Antibody Fv variants against IS222, an IS3-family protein from Pasteurellaceae

The binder covers a mostly helical surface of IS222 that includes a short loop and mixes hydrophobic side chains with charged ones. The structures described here are computed rather than measured, and each effect on binding is likewise a prediction drawn from the modelled interface.

Target sequence: MVKLFTPEYKKQCVDMVLEGKHSVTQVCKMMRVSQSALNRWRRQFLAEQQGITPTAPAISAEQREIQRLRAENEQLRSDNALLKKVSAFLLEKS

Starting design: VH: QVQLQESGPGLVKPSQTLSLTCSFSGFSLTTHGVGVGWIRQPSGKGLEWLAHINSRDVKDYNPSLKSRLTISKDTSKNQVSLKITSVTAADTAVYFCAHLDALVFSFSYWGQGTLVTVSS VL: DIQMTQSTSSLSASVGDRVTITCRASQSVILDLNWYQQKPGKAVKLLIYYTDYLQSGVPSRFSGSGSGTDYTLTISSLQQEDFATYFCQQGNDYYWTFGQGTKLEIK

Modelled complex:
Amino acid sequence: MVKLFTPEYKKQCVDMVLEGKHSVTQVCKMMRVSQSALNRWRRQFLAEQQGITPTAPAISAEQREIQRLRAENEQLRSDNALLKKVSAFLLEKS
Amino acid sequence: QVQLQESGPGLVKPSQTLSLTCSFSGFSLTTHGVGVGWIRQPSGKGLEWLAHINSRDVKDYNPSLKSRLTISKDTSKNQVSLKITSVTAADTAVYFCAHLDALVFSFSYWGQGTLVTVSS
Amino acid sequence: DIQMTQSTSSLSASVGDRVTITCRASQSVILDLNWYQQKPGKAVKLLIYYTDYLQSGVPSRFSGSGSGTDYTLTISSLQQEDFATYFCQQGNDYYWTFGQGTKLEIK
């Protein structure tokens, strides 16, 4: 059975590790997450800090904004391609 | 551009307090997830972690030495200090300070080390 | 606490050799494993962090691998400047411990 966690919850867990008041094991107990999951999120956050955009929803705010902007850009490009096809069709019928 | 430098007395008599200072540049102890740690190495021996302090003033000590160790910081001066009380010949070592990355618990950048000898 | 064991204290190899240094933890460290290089008269240098991430400025001939309790540092083609002592260190628990070191001697 796989639990799905929000990026915000993952970030909260990673931040608790960064604060240093609790060990990884203690954070896992407090947040009711496995060590494997928390260590996977730490590894993902590390990659994000190095500028790598994950395929999964990003944990860092900066990478989440990059993902949002890329999705918006793809939508705008799709809309523009459609508008170009409609415009070409209308010019042909003139 | 990250640099750390240890300073200490060189020679300390038994039973006295050893005081060490780490001066650093290229990072700030106000940054989340950043710390400074102390590691020592007796001649011809391995590395022993002593203590660390982070930007939130969280302090951790090697439990075998905790009763004799005090770590503190001066964020405005970019300095971290370590005191070791009641020193003996067993405290003779090269003392290093190092930048700690709390995401991966690694000592990313180290000073050159300072030799401290405990001798009458 | 977590004890780190480097079973080989000294290793001799020739320039160009592929060298593997091993590190074993007394309990799983779940990829929280770092590697350091120490040369006489020089500051200690972080090589590899979190099992297999290469620190900036470290030559690509260095790599790390492992899981659970067993971790390795590999030098794919040994160079003259790689003469040094290598330490592993676990970051899984706050009582951070180092392996005892493996001295690499180049013939």

Numbering is sequential along each chain shown. H: and L: mark the binder's heavy and light chains, and target residues carry no prefix. Initially, CDR-H1 and CDR-H2 cover Leu18 to Lys21, CDR-H3 lies against Val17, Leu18, Val24, Phe45 and Leu46, and the light chain forms salt bridges with Arg42 and Arg43. Each step is made on, and compared with, the best design so far, called the working design.

Step 1 makes H:p.Asn54His + H:p.Arg56Asn in CDR-H2, where the asparagine hydrogen-bonds to the Glu19 backbone and the arginine pairs with its carboxylate. Binding is expected to be on par with the working design's, and the pair is not kept. H:His54 rests on Gly20, while H:Asn56 takes over the backbone bond, which may offset the lost salt bridge.

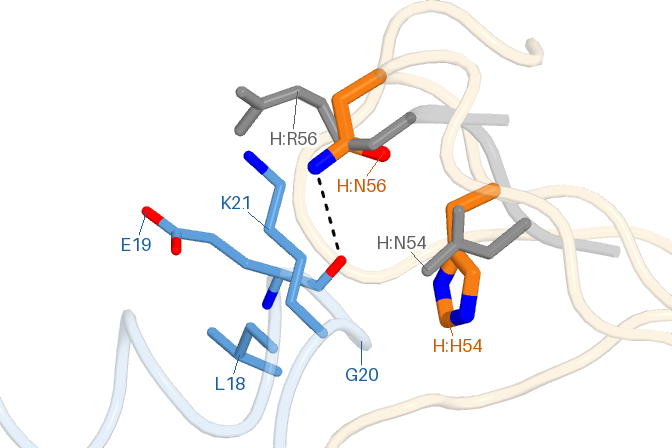
H:p.Asn54His + H:p.Arg56Asn beside Leu18 to Lys21, with old side chains in gray, new ones in orange and target residues in blue. These views use one predicted model apiece and draw its polar contacts as dashes; the text goes by what most predictions agree on, which may be fewer bonds.

Step 2 makes H:p.His32Phe in CDR-H1, replacing a histidine that lies against Leu18. The predicted interface is better, and this variant becomes the working design. The phenyl ring touches Asp15 and Glu19 as well as Leu18, although L:Tyr50 loses its hydrogen bond to the Asn39 backbone. A larger, less polar ring probably covers the leucine more effectively.

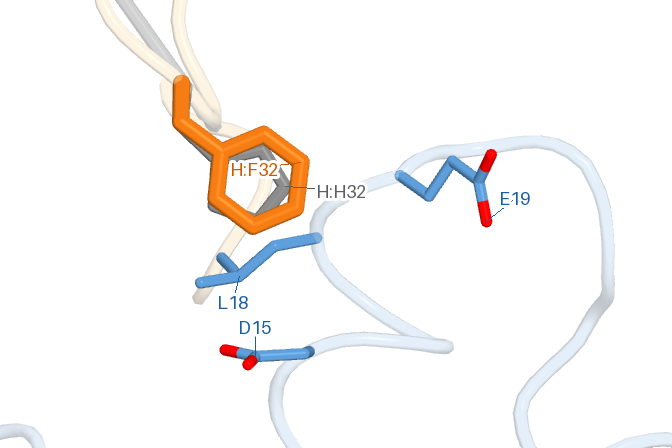
H:p.His32Phe with Asp15, Leu18 and Glu19.

Step 3 makes H:p.Gly33Phe at the next position, which only grazes Leu18. Predicted binding deteriorates sharply, so glycine stays. The variant cannot be placed reliably on the target. There may be no room for a ring, or the loop may need a backbone shape that glycine allows.

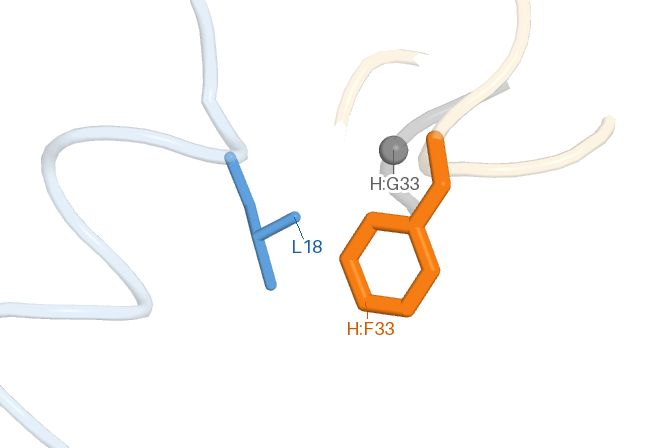
H:p.Gly33Phe near Leu18.

Step 4 makes H:p.Phe32Ile + H:p.Phe105Asn, removing the CDR-H1 ring on Asp15, Leu18 and Glu19 and a CDR-H3 ring on Val17 and Val24. The prediction is reduced binding, and neither mutation is kept. H:Ile32 reaches only Leu18, H:Asn105 merely brushes Val24 and Arg42, and L:Tyr50 gains contact with Asn39. Lost hydrophobic packing is a likely cause, though the two sites cannot be separated.

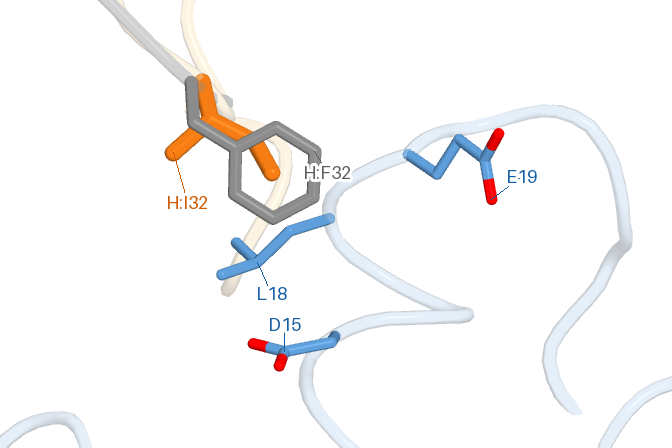
H:p.Phe32Ile with Asp15, Leu18 and Glu19.

Step 5 makes L:p.Tyr53His in CDR-L2, where tyrosine lies across Arg43 and Leu46. What follows is a predicted impairment of binding, and tyrosine is retained. No dependable bound arrangement emerges, but the shorter histidine may span these two residues less well.

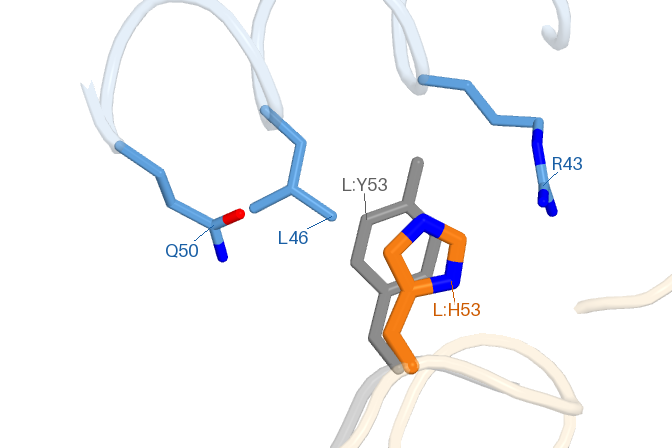
L:p.Tyr53His, laid onto the earlier design's pose, with Arg43, Leu46 and Gln50.

Step 6 makes L:p.Tyr95Pro at a CDR-L3 position with no consistent target contact. Binding is expected to be stronger, and the mutation joins the working design. Proline makes no consistent contact either, although L:Tyr50 regains its bond to the Asn39 backbone. Direct contacts at the site do not explain the result; proline may act by steadying the loop.

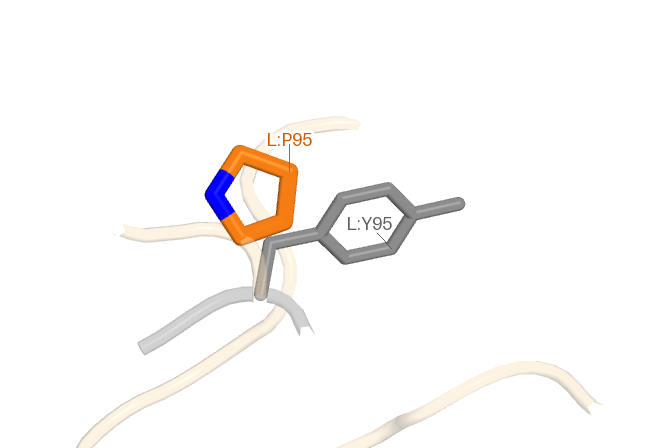
L:p.Tyr95Pro, with no target residue close enough to be drawn.

Step 7 makes H:p.Val104Asn + H:p.Phe105Leu in CDR-H3. The valine touches Leu46, and the phenylalanine now meets Val17, Val24 and Arg42. The modelled interface is worse, so both original residues stay. H:Asn104 scarcely reaches Arg42 and Leu46, while H:Leu105 keeps Val17 and Arg42 but loses Val24. The thinner nonpolar packing presumably outweighs a new hydrogen bond from L:Asn92 to Thr25.

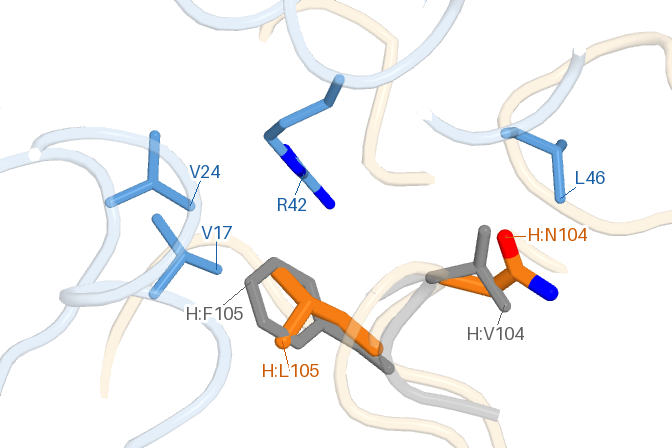
H:p.Val104Asn + H:p.Phe105Leu with Val17, Val24, Arg42 and Leu46.

Step 8 makes H:p.Leu103Phe. This CDR-H3 leucine nestles among Leu18, Arg42, Phe45 and Leu46, and its backbone hydrogen-bonds to Arg42. Computed binding deteriorates greatly, and the mutation is dropped. The variant has no convincing placement, which suggests that the pocket cannot accommodate a bulky, flat ring.

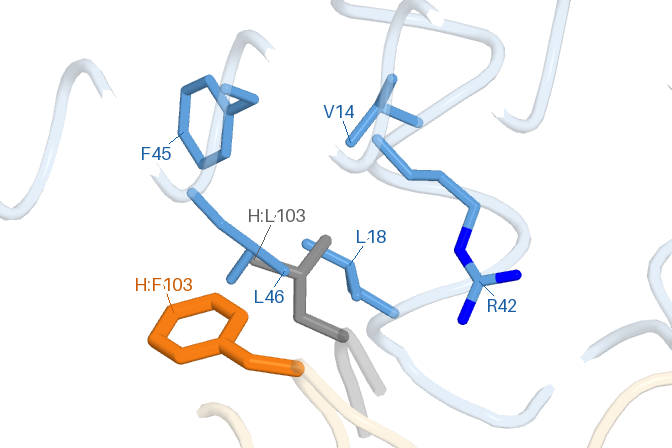
H:p.Leu103Phe with Val14, Leu18, Arg42, Phe45 and Leu46.

Step 9 makes H:p.Leu103Asn at the same leucine, in the same pocket. The prediction is much reduced binding, so leucine remains. The bound geometry is again uncertain. Asparagine is close to leucine in size, but burying its amide is costly, so the two substitutions together suggest a need for both shape and hydrophobicity.

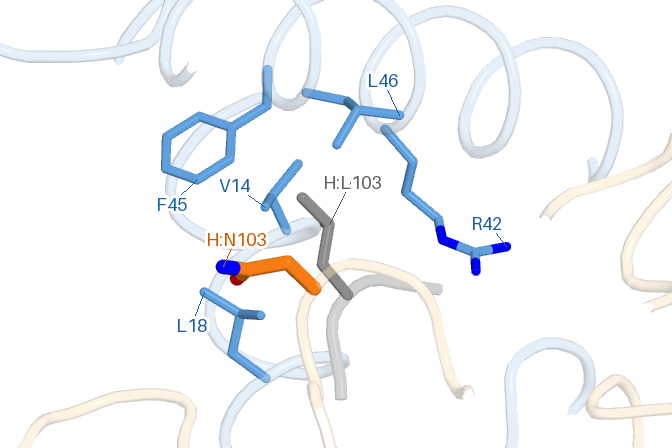
H:p.Leu103Asn, laid onto the earlier design's pose, with Leu18, Arg42, Phe45 and Leu46.

Step 10 makes H:p.Asp60Pro + L:p.Tyr53Arg. The CDR-H2 aspartate skims Gly20, and the tyrosine covers Arg43 and Leu46. The predicted result is essentially no net effect on binding, and the working design stands. H:Pro60 still skims Gly20, L:Arg53 brings a positive charge near Arg43, and L:Tyr94 gains a hydrogen bond to the Gly20 backbone. That bond may balance the repulsion, but neither mutation is tested alone.

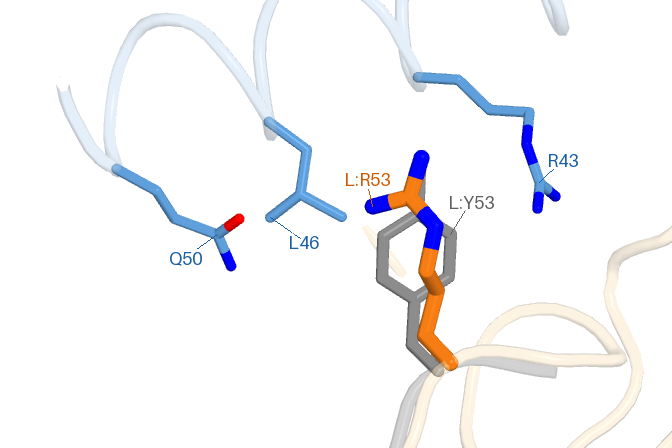
L:p.Tyr53Arg with Arg43, Leu46 and Gln50.

Step 11 makes L:p.Tyr53Met, again replacing the ring on Arg43 and Leu46. Binding is expected to be weaker, and tyrosine stays. Methionine keeps the Leu46 contact but loses Arg43, perhaps because it lacks the broad aromatic face that suits packing against arginine.

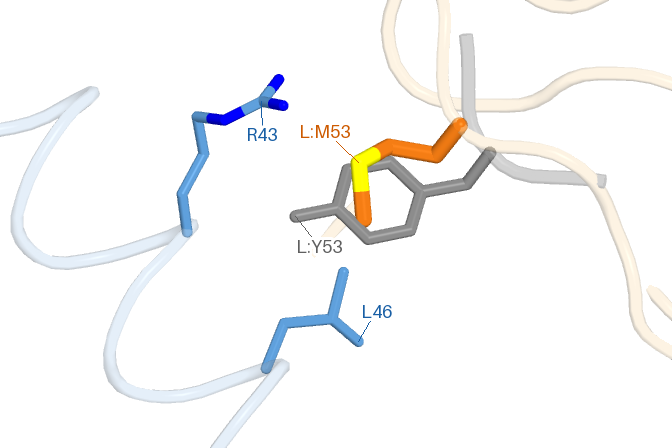
L:p.Tyr53Met with Arg43 and Leu46.

Step 12 makes H:p.Val104Pro + L:p.Tyr49Leu, changing a CDR-H3 residue and a framework residue that both touch Leu46. The predicted interface is far worse, and the pair is discarded. No trustworthy complex is obtained. Proline may distort the loop, leucine may leave Leu46 less covered, or both may contribute.

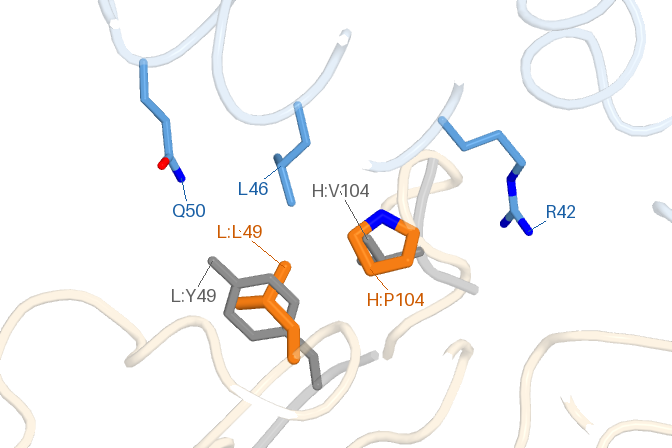
H:p.Val104Pro + L:p.Tyr49Leu with Arg42, Leu46 and Gln50.

Step 13 makes H:p.Asp60Glu + H:p.Val104Ile, adding one carbon each to the aspartate near Gly20 and the valine on Leu46. Modelled binding deteriorates severely, and neither is kept. The variant does not settle into a reliable position, so contacts offer no explanation. At least one site may have little spare room.

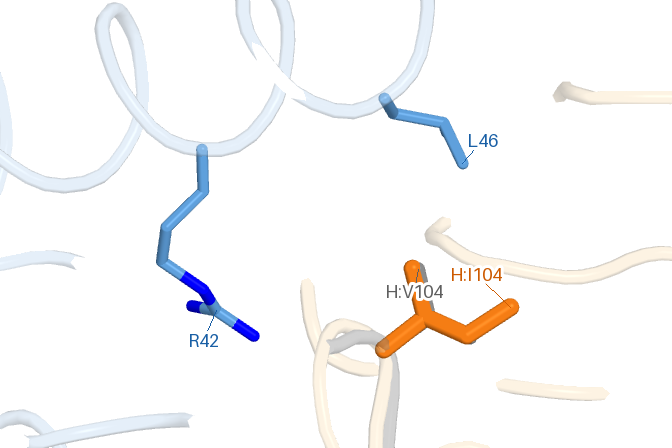
H:p.Val104Ile with Arg42 and Leu46.

Step 14 makes L:p.Asp32Glu in CDR-L1, where aspartate forms a salt bridge with Arg42. The prediction is greatly reduced binding, and aspartate is retained. Glutamate still forms the bridge, so the contacts do not account for the loss. Its extra length may impose a strained geometry.

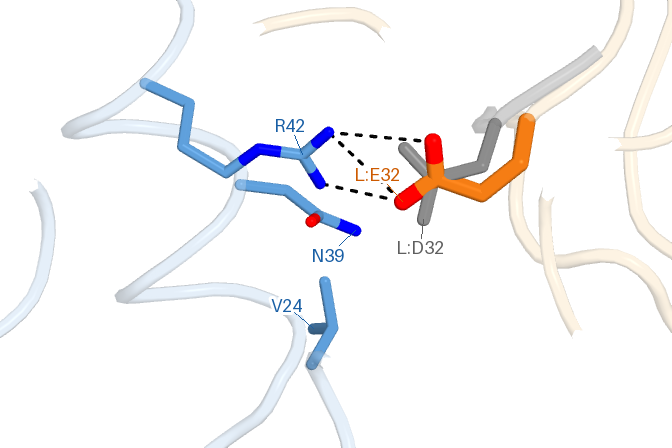
L:p.Asp32Glu with Val24, Asn39 and Arg42.

Step 15 makes L:p.Asn92Tyr in CDR-L3, where asparagine hydrogen-bonds to Gln35. Impaired binding is predicted to follow, and the mutation is set aside. Tyrosine bonds to Thr25 instead, and L:Ile30 loses its packing against Gln35. The new bond apparently does not repay the loosened hold on that glutamine.

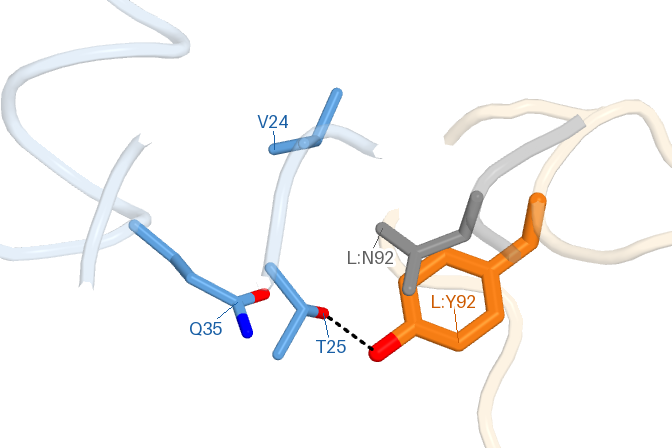
L:p.Asn92Tyr with Val24, Thr25 and Gln35.

Step 16 makes L:p.Asp52Arg, reversing the charge of the CDR-L2 residue that pairs with Arg43. Binding is expected to be far weaker, so aspartate stays. The variant's placement is unresolved, but trading a salt bridge for two neighbouring positive charges is a plausible cause.

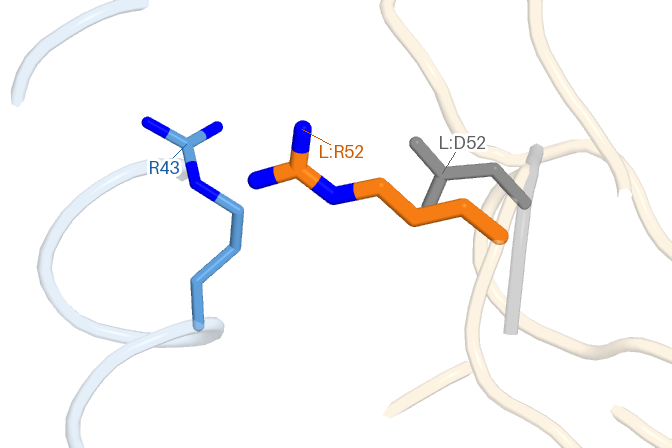
L:p.Asp52Arg beside Arg43.

Step 17 makes H:p.Asn54His + H:p.Asp60Asn in CDR-H2, where the asparagine bonds to the Glu19 backbone and the aspartate just reaches Gly20. The predicted interface is better, and both mutations enter the working design. H:His54 lies against Glu19 and Gly20, and H:Asn60 hydrogen-bonds to the Gly20 backbone. Elsewhere, L:Tyr50 and L:Tyr53 gain hydrogen bonds to Arg42 and Arg43, respectively. Unlike a carboxylate, an amide can donate to a backbone carbonyl, which may suit this target loop. H:His54 also appears in the neutral pair of step 1, but neither mutation is isolated, so the credit belongs to the combination.

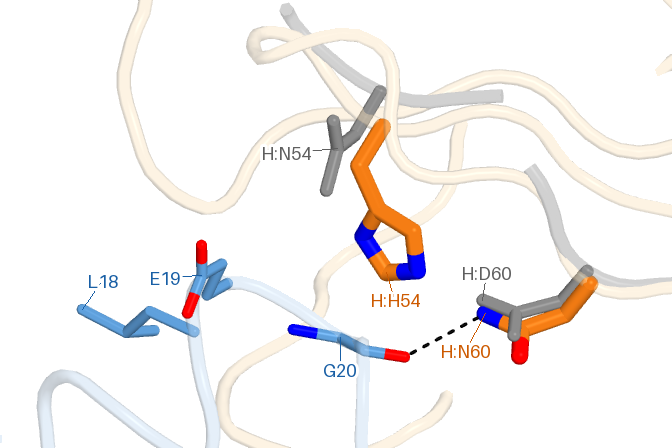
H:p.Asn54His + H:p.Asp60Asn with Leu18, Glu19 and Gly20.

The best design overall carries H:p.His32Phe + H:p.Asn54His + H:p.Asp60Asn + L:p.Tyr95Pro. Its interface is modelled with confidence, and its predicted binding is far better than the starting design's.

Final design: VH: QVQLQESGPGLVKPSQTLSLTCSFSGFSLTTFGVGVGWIRQPSGKGLEWLAHIHSRDVKNYNPSLKSRLTISKDTSKNQVSLKITSVTAADTAVYFCAHLDALVFSFSYWGQGTLVTVSS VL: DIQMTQSTSSLSASVGDRVTITCRASQSVILDLNWYQQKPGKAVKLLIYYTDYLQSGVPSRFSGSGSGTDYTLTISSLQQEDFATYFCQQGNDYPWTFGQGTKLEIK

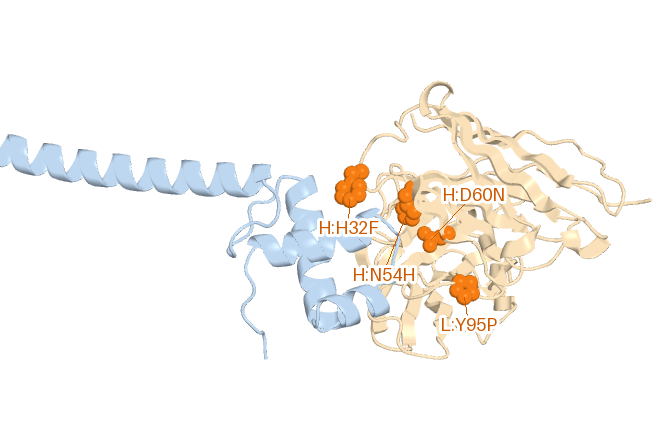
The whole final complex, with the target in pale blue, the binder in pale orange and side chains that differ from the start as orange spheres.

Against this target, the predictions favor a closely fitted hydrophobic core. Leucine at H:103 fills the pocket formed by Leu18, Arg42, Phe45 and Leu46, flanked by phenylalanines at H:32, over Leu18, and H:105, over Val17 and Val24. Beside this core they favor aspartates at L:32 and L:52 to pair with Arg42 and Arg43, while tyrosines at L:50 and L:53 pack against and hydrogen-bond to those arginines. At the edges, they favor H:His54 together with H:Asn60 around Gly20, L:Asn92 near Gln35, and proline at L:95 despite its lack of steady contact.

The predictions disfavor an aromatic or polar residue at H:103, bulk at H:Gly33, a longer acid at L:32, a positive charge at L:52, and histidine or methionine at L:53. H:Val104 and H:Phe105 also seem best left alone, although their replacements are seen only in pairs. Even a conservative exchange that preserves a salt bridge can carry a large predicted cost on this surface.